# Fitting an antibody to a polar helix and loop on Q10081

A surface rich in glutamate, glutamine, lysine and serine is already well served by water, so a binder must replace the hydrogen bonds it displaces while finding something to pack against. This is the problem posed by our site on the protein with UniProt accession Q10081, which centers on a helix and the loop that follows it.

Target sequence: MSNLEFVYKYFNSLDVKELYDIYLLRTNVFVVEQKCAYPEVDEIDLKCGHLMLRNANGKLVAYARLIPEQQQTVRIGRVVVDPDERKNGYGRKLMLQALETSKQEFSSSKTFVLSSQEYAQPLYRSVGFKKCSDAYLEDGIPHVEMRLEL

Starting antibody Fv: VH: EVQLLESGGGLVQPGGSLRLSCAASGFTFSSYAMSWVRQAPGKGLEWVSLISGSGDSTYYADSVKGRFTISRDNSKNTLYLQMNSLRAEDTAVYYCARTEDTGYSYYHMDVWGQGTTVTVSS VL: QAVLTQPASLSASPGASASLTCTLRSGINVGNWRIYWYQQKPGSPPQYLLRYQSDSSKQQGSGVPSRFSGSKDASANAGILLISGLQSEDEADYYCMIWYNFAWVFGGGTKLTVL

Modelled complex:
Amino acid sequence: MSNLEFVYKYFNSLDVKELYDIYLLRTNVFVVEQKCAYPEVDEIDLKCGHLMLRNANGKLVAYARLIPEQQQTVRIGRVVVDPDERKNGYGRKLMLQALETSKQEFSSSKTFVLSSQEYAQPLYRSVGFKKCSDAYLEDGIPHVEMRLEL
Amino acid sequence: EVQLLESGGGLVQPGGSLRLSCAASGFTFSSYAMSWVRQAPGKGLEWVSLISGSGDSTYYADSVKGRFTISRDNSKNTLYLQMNSLRAEDTAVYYCARTEDTGYSYYHMDVWGQGTTVTVSS
Amino acid sequence: QAVLTQPASLSASPGASASLTCTLRSGINVGNWRIYWYQQKPGSPPQYLLRYQSDSSKQQGSGVPSRFSGSKDASANAGILLISGLQSEDEADYYCMIWYNFAWVFGGGTKLTVL
């Protein structure tokens, strides 16, 4: 039996090893692999939930942050899968869990939003998100807003 | 001392209406979401409705949608339940209960009133 | 197809342990849900006992003895309320509750008898 574990914590409940693991994964993918030369760590991290997927060895294999916004909305951001763990369906598992966790942790939330690069749109569509904007640049890379209504 | 006191129960015929009140004291009423929970004689608990601390969000059980309206008056520290088109199955003790409203999340119902009895009978 | 299912009754001896189950409907994975537990004694309103999401995300109600605890059984798709060191005052009705589809949903309740 797979020993995958989802761990959710609001920022103030993270321990230092969890924070290290999150920033290692995010910087390795967004800064190093995708070459986005922008500050990866921001103040939003201080005011949101952090969803971690760990394997049996304790490795952080996928991550997303869950940001409560006005108008009963949760933004899902920094969606990432460890490069060595891709093709295991962890992206879809992560997104389904992010929706379920948000329903529990942000119980008034009716709307979920995210900013998607082109390549990631099929993943988000597979869990029910729909494109809701024209393309725009985020850190010089084309993105679209996507939304799921409950 | 935190207290919730329900009133307005009584005997009513099917199709009739009744308005329940819940007077709150000992806490900052507007900081808390409020629920109505009912219990038919000899039966389990059934959640009826919730209203957010500000009053901007309301939620209803499917069994009462369209017939019941939850409201609150934060200046009077009072929660209300307007019950219309009453049916025999609405017969129950009705409790008001308090839960913290963080603006994005609701948790357990930590303080409950003693209940008021509604009987719907011809 | 009730959202939450509890056995109607359970009996256990003083000093023993009781394990009260709250089974979620097929298609709802217990691992995703915060399970709330309430105790109700005859003639009284319910009282909050505890909530359990995971060992890192749980909360004991004020004044609730540590012999009350929550857990989950993933293979049974159930939340569990464990009461150890049973005392006669633990004889009560016990309800589980979740926030589901913008509503609080209670289980049907379990009557615990301490014999």

Residues are numbered sequentially along each chain, not by an antibody scheme. All structures and outcomes here come from computational prediction and assessment of the interface, not from measurement. Each step edits the parent, meaning the best design so far, and is compared with it.

## Step 1. Heavy-chain Y104→A and light-chain N32→S

Combining heavy-chain Y104→A with light-chain N32→S is computed to be unfavorable. The edits remove an aromatic ring from CDR-H3 and shorten a polar side chain in CDR-L1. Neither the starting design nor this variant can be placed reliably on the target, so contacts cannot explain the difference. The starting design remains the parent.

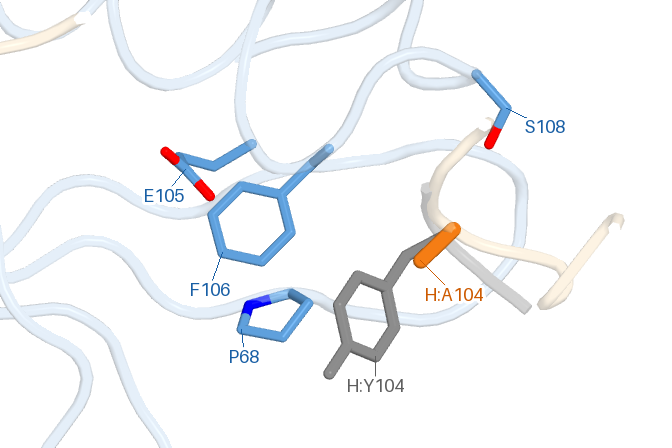
Heavy-chain Y104→A is shown with target P68, E105, F106 and S108, with the old side chain gray, the new one orange and the target residues blue. Dashes in these pictures mark polar contacts in a single prediction; the description keeps to bonds found in a majority of the models.

## Step 2. Light-chain N32→T and W33→Y

Light-chain N32→T and W33→Y give a large predicted gain. The antibody now adopts a well-defined position, with CDR-L1 against the helix. Light-chain T32 hydrogen-bonds to target Q97 and rests against target E100, while light-chain Y33 hydrogen-bonds to that same glutamate.

Both new side chains combine a hydroxyl with some nonpolar surface, which plausibly suits a helix of long polar residues. Their contributions cannot be separated, and both are carried forward.

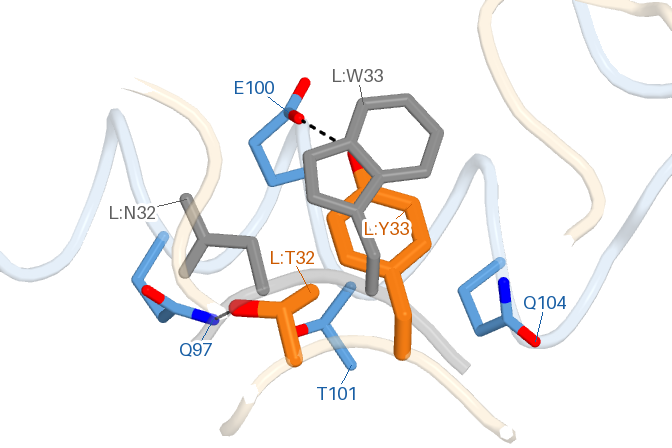
Light-chain N32→T and W33→Y appear with target Q97, E100, T101 and Q104.

## Step 3. Light-chain W99→T and F102→T

Light-chain W99→T and F102→T are expected to reduce affinity sharply. In the parent's CDR-L3, W99 lies against target S107 and hydrogen-bonds to its backbone, while F102 contacts target K103, S109, K110 and L150. The variant has no dependable binding geometry, probably because threonines cannot fill the space of these rings. The parent stays.

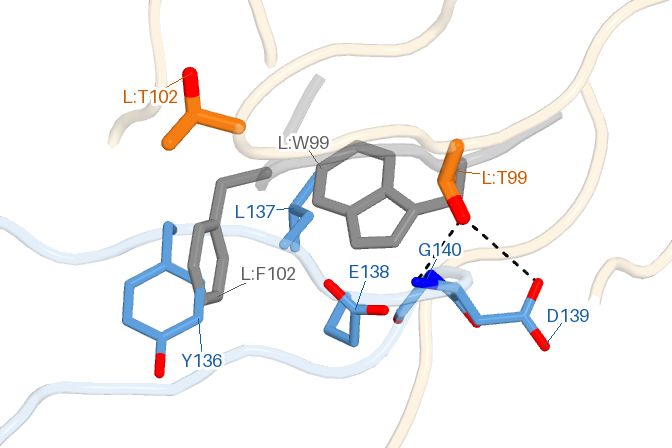
Light-chain W99→T and F102→T are shown near target Y136 through G140, with the parent overlaid on the new pose.

## Step 4. Light-chain F102→H

On its own, light-chain F102→H brings a large predicted loss. The phenyl ring had fitted among target K103, S109, K110 and L150, and with histidine the docking becomes uncertain. Leucine and the hydrocarbon stems of lysines offer a nonpolar patch, which a smaller, more polar ring may fill poorly. The edit is dropped.

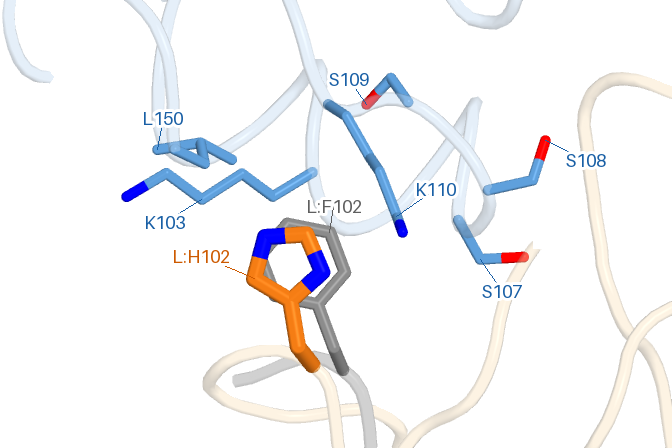
Light-chain F102→H is drawn with target K103, S107 through K110, and L150.

## Step 5. Heavy-chain Y106→Q and light-chain T32→D

Heavy-chain Y106→Q with light-chain T32→D is computed to be strongly unfavorable, and no reliable complex emerges. In the parent, the tyrosine covers target S107 and S108 and bonds to S107 through its own backbone. The threonine meets target Q97 and E100.

Losing the ring could weaken packing, and aspartate could repel target E100. Either or both may be responsible, and neither edit is kept.

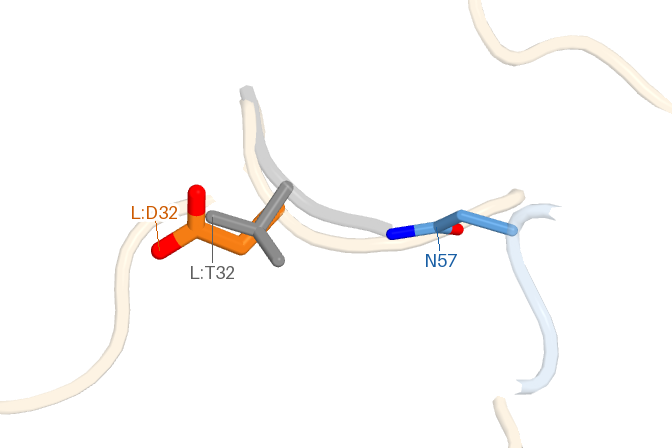
Light-chain T32→D is shown near target N57, with the parent superimposed on the new pose.

## Step 6. Light-chain Q53→K and F102→Y

Together, light-chain Q53→K and F102→Y are expected to enhance affinity. In CDR-L2, a glutamine with no consistent partner gives way to a lysine that forms a salt bridge with target E105. The tyrosine preserves phenylalanine's packing and adds a hydrogen bond to the backbone of target S109.

These additions appear to outweigh the loss of packing between light-chain R34 and target Q104, though neither is tested alone. Both edits enter the parent.

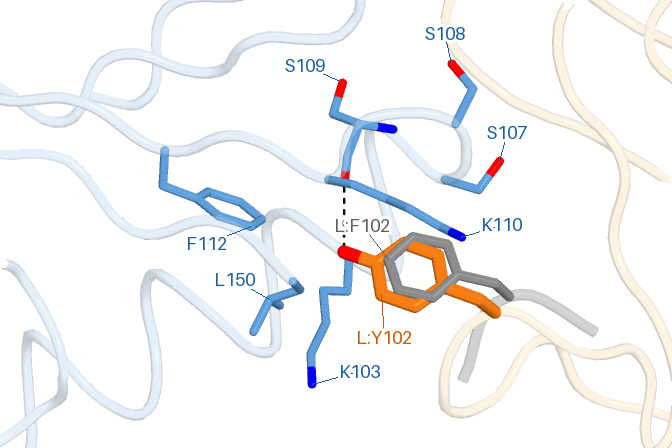
Light-chain F102→Y appears among target K103, S107 through K110, F112 and L150.

## Step 7. Heavy-chain S105→N

Heavy-chain S105→N is computed to be roughly neutral. Like serine, asparagine at this CDR-H3 position hydrogen-bonds to the backbone of target E105, and it also reaches the backbone and side chain of target S107. Light-chain R34 gains a bond to the target Q104 backbone, and light-chain K53 settles against target E105.

The extra hydrogen bonds may only repay the cost of removing water from the amide. The parent keeps serine.

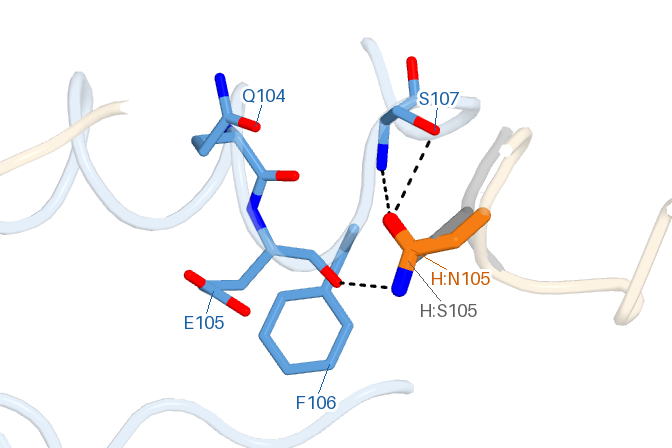
Heavy-chain S105→N is drawn beside target Q104, E105, F106 and S107.

## Step 8. Heavy-chain S105→H and light-chain Y102→S

A large predicted loss follows heavy-chain S105→H and light-chain Y102→S, and the antibody's placement becomes unreliable. Histidine may be too bulky where serine bonded to the target E105 backbone. The light-chain edit removes the ring that lay among target K103, S109, K110 and L150, so lost packing is another likely cause. The parent is unchanged.

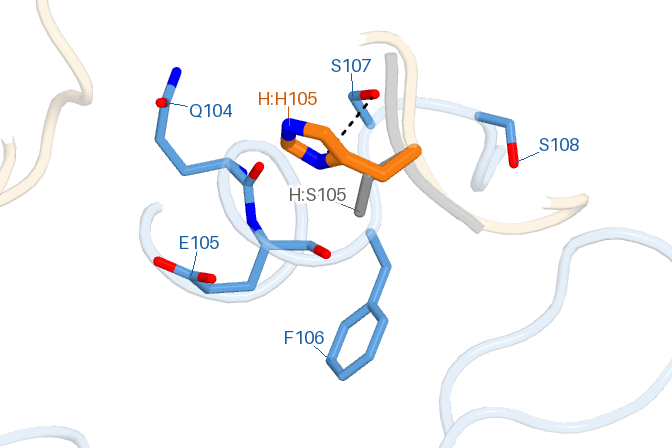
Heavy-chain S105→H is shown with target Q104 through S108.

## Step 9. Heavy-chain Y104→L and light-chain Y33→H

Heavy-chain Y104→L and light-chain Y33→H are expected to reduce affinity. Leucine retains tyrosine's contact with target P68 and its backbone hydrogen bonds to target S107 and S108, and also touches target F106. Histidine stays against target Q104 and bonds to it, but gives up both the hydrogen bond and the packing with target E100.

Among other shifts, light-chain W99 loses its bond to the target S107 backbone, and light-chain Y102 loses contact with target K103. Weaker light-chain contacts could explain the result, but leucine may contribute too. Both edits are set aside.

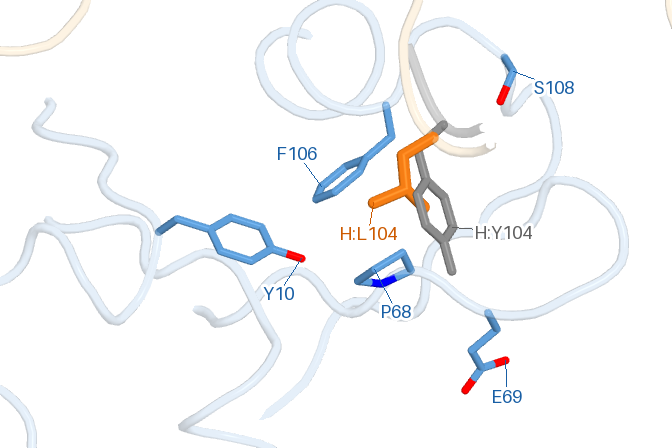
Heavy-chain Y104→L appears with target Y10, P68, E69, F106 and S108.

## Step 10. Heavy-chain S105→T and light-chain S57→D

The pairing of heavy-chain S105→T and light-chain S57→D is computed to be favorable. Threonine keeps the hydrogen bond to the target E105 backbone, and its branching may steady CDR-H3. Heavy-chain Y59 also comes to rest on target S108.

In CDR-L2, where serine had no lasting contact, aspartate sits near the negative charge of target E105, which would ordinarily be a penalty. The contacts therefore do not fully explain the result. Both edits are carried forward.

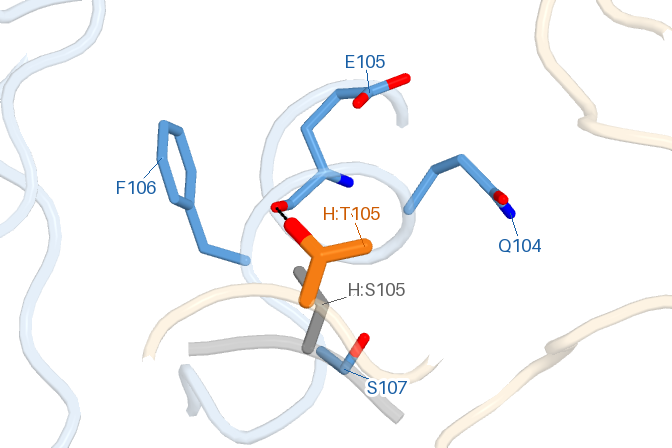
Heavy-chain S105→T is drawn with target Q104, E105, F106 and S107.

## Step 11. Heavy-chain T105→A and light-chain W99→D

Heavy-chain T105→A and light-chain W99→D produce a steep predicted loss, leaving no trustworthy arrangement of the complex. Alanine lacks the hydroxyl that can bond to the target E105 backbone. Aspartate offers neither tryptophan's broad face against target S107 nor its side-chain donor for that residue's backbone. Both deficits may matter, and the parent stands.

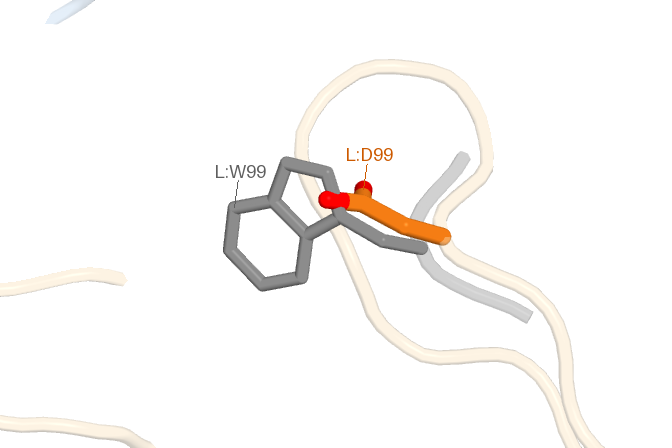
Light-chain W99→D is shown with the parent overlaid on the new pose and no target residue near enough to draw.

## Step 12. Light-chain R34→Q

The single edit light-chain R34→Q is expected to reduce affinity greatly. In the parent, this CDR-L1 arginine forms a salt bridge with target E105, whereas the variant has no well-defined position. Glutamine is shorter and neutral, which suggests that charge and reach matter here, perhaps especially with light-chain D57 near the same glutamate. Arginine is retained.

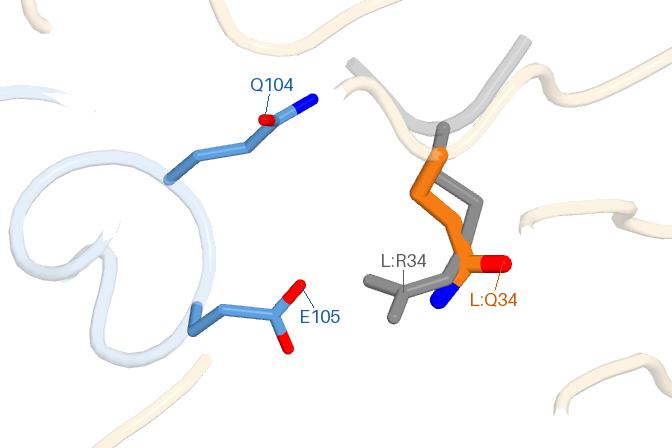
Light-chain R34→Q appears beside target Q104 and E105.

## Step 13. Light-chain W99→D and Y102→E

Light-chain W99→D and Y102→E are computed to be highly unfavorable, and the docking is again uncertain. The parent's rings pack along the target loop and hydrogen-bond to its backbone at S107 and S109. Carboxylates are costly to bury and cannot donate hydrogen bonds, so they are probably poor substitutes. Neither edit is kept.

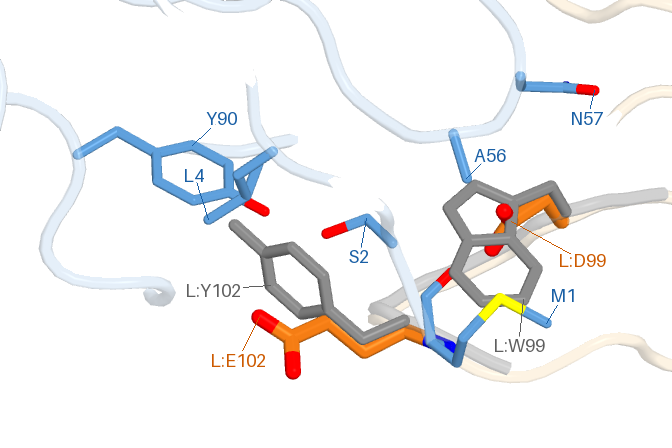
Light-chain W99→D and Y102→E are drawn with target M1, S2, L4, A56, N57 and Y90, with the parent superimposed on the new pose.

## Step 14. Heavy-chain Y59→H

Predicted affinity is essentially unchanged by heavy-chain Y59→H. Histidine at this CDR-H2 position still leans on target S108 and now hydrogen-bonds to it, as does heavy-chain Y106. Light-chain Y102 also gains contact with target S107.

However, the bonds from heavy-chain S57 to target Q72 and from the light-chain W99 backbone to target Q104 disappear. The changes seem to cancel, and tyrosine stays.

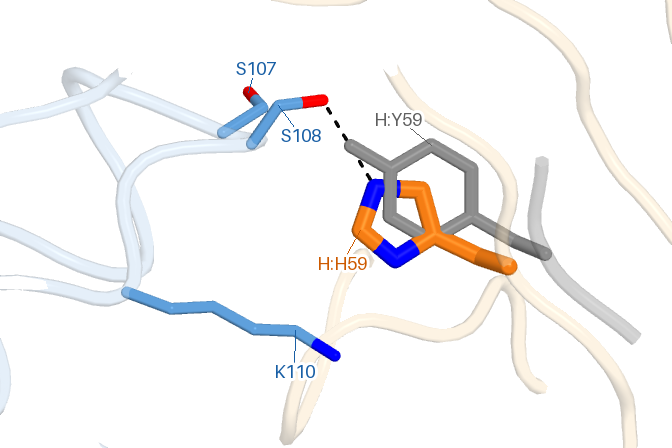
Heavy-chain Y59→H is shown with target S107, S108 and K110.

## What the target asks of a binder

The best design is the one from step 10, a large predicted gain over the start with a confidently modelled interface. It carries heavy-chain S105→T and light-chain N32→T, W33→Y, Q53→K, S57→D and F102→Y.

Final sequence: VH: EVQLLESGGGLVQPGGSLRLSCAASGFTFSSYAMSWVRQAPGKGLEWVSLISGSGDSTYYADSVKGRFTISRDNSKNTLYLQMNSLRAEDTAVYYCARTEDTGYTYYHMDVWGQGTTVTVSS VL: QAVLTQPASLSASPGASASLTCTLRSGINVGTYRIYWYQQKPGSPPQYLLRYKSDSDKQQGSGVPSRFSGSKDASANAGILLISGLQSEDEADYYCMIWYNYAWVFGGGTKLTVL

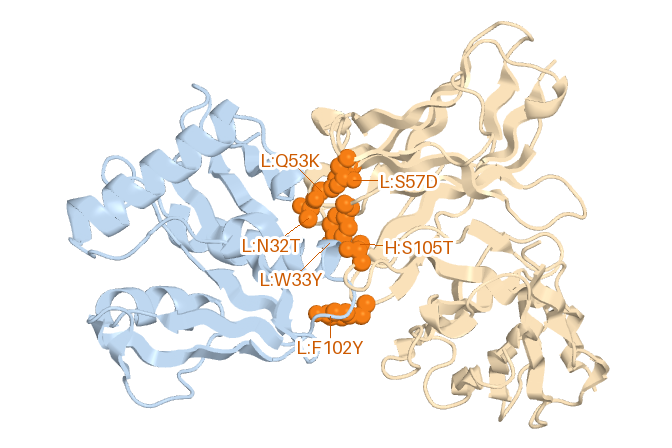
The final complex shows the target in pale blue and the binder in pale orange, with side chains that differ from the start as orange spheres.

Along the helix, the predictions favor hydroxyl-bearing light-chain T32 and Y33 facing target Q97 and E100. They also favor positive charge near target E105, supplied by light-chain R34 and K53, with the more direct evidence for R34.

Along the loop, they favor large aromatics: light-chain W99 on target S107, and tyrosine or phenylalanine at light-chain 102 among target K103, S109, K110 and L150. Heavy-chain Y104 and Y106 add packing and backbone hydrogen bonds, although neither is edited alone. Between them, heavy-chain 105 suits a compact donor to the target E105 backbone, such as threonine, serine or asparagine.

The predictions argue against small or acidic replacements for the CDR-L3 rings, histidine at light-chain 102, and neutralizing light-chain R34. Even on this polar site, added hydrogen bonds do not by themselves ensure a predicted gain.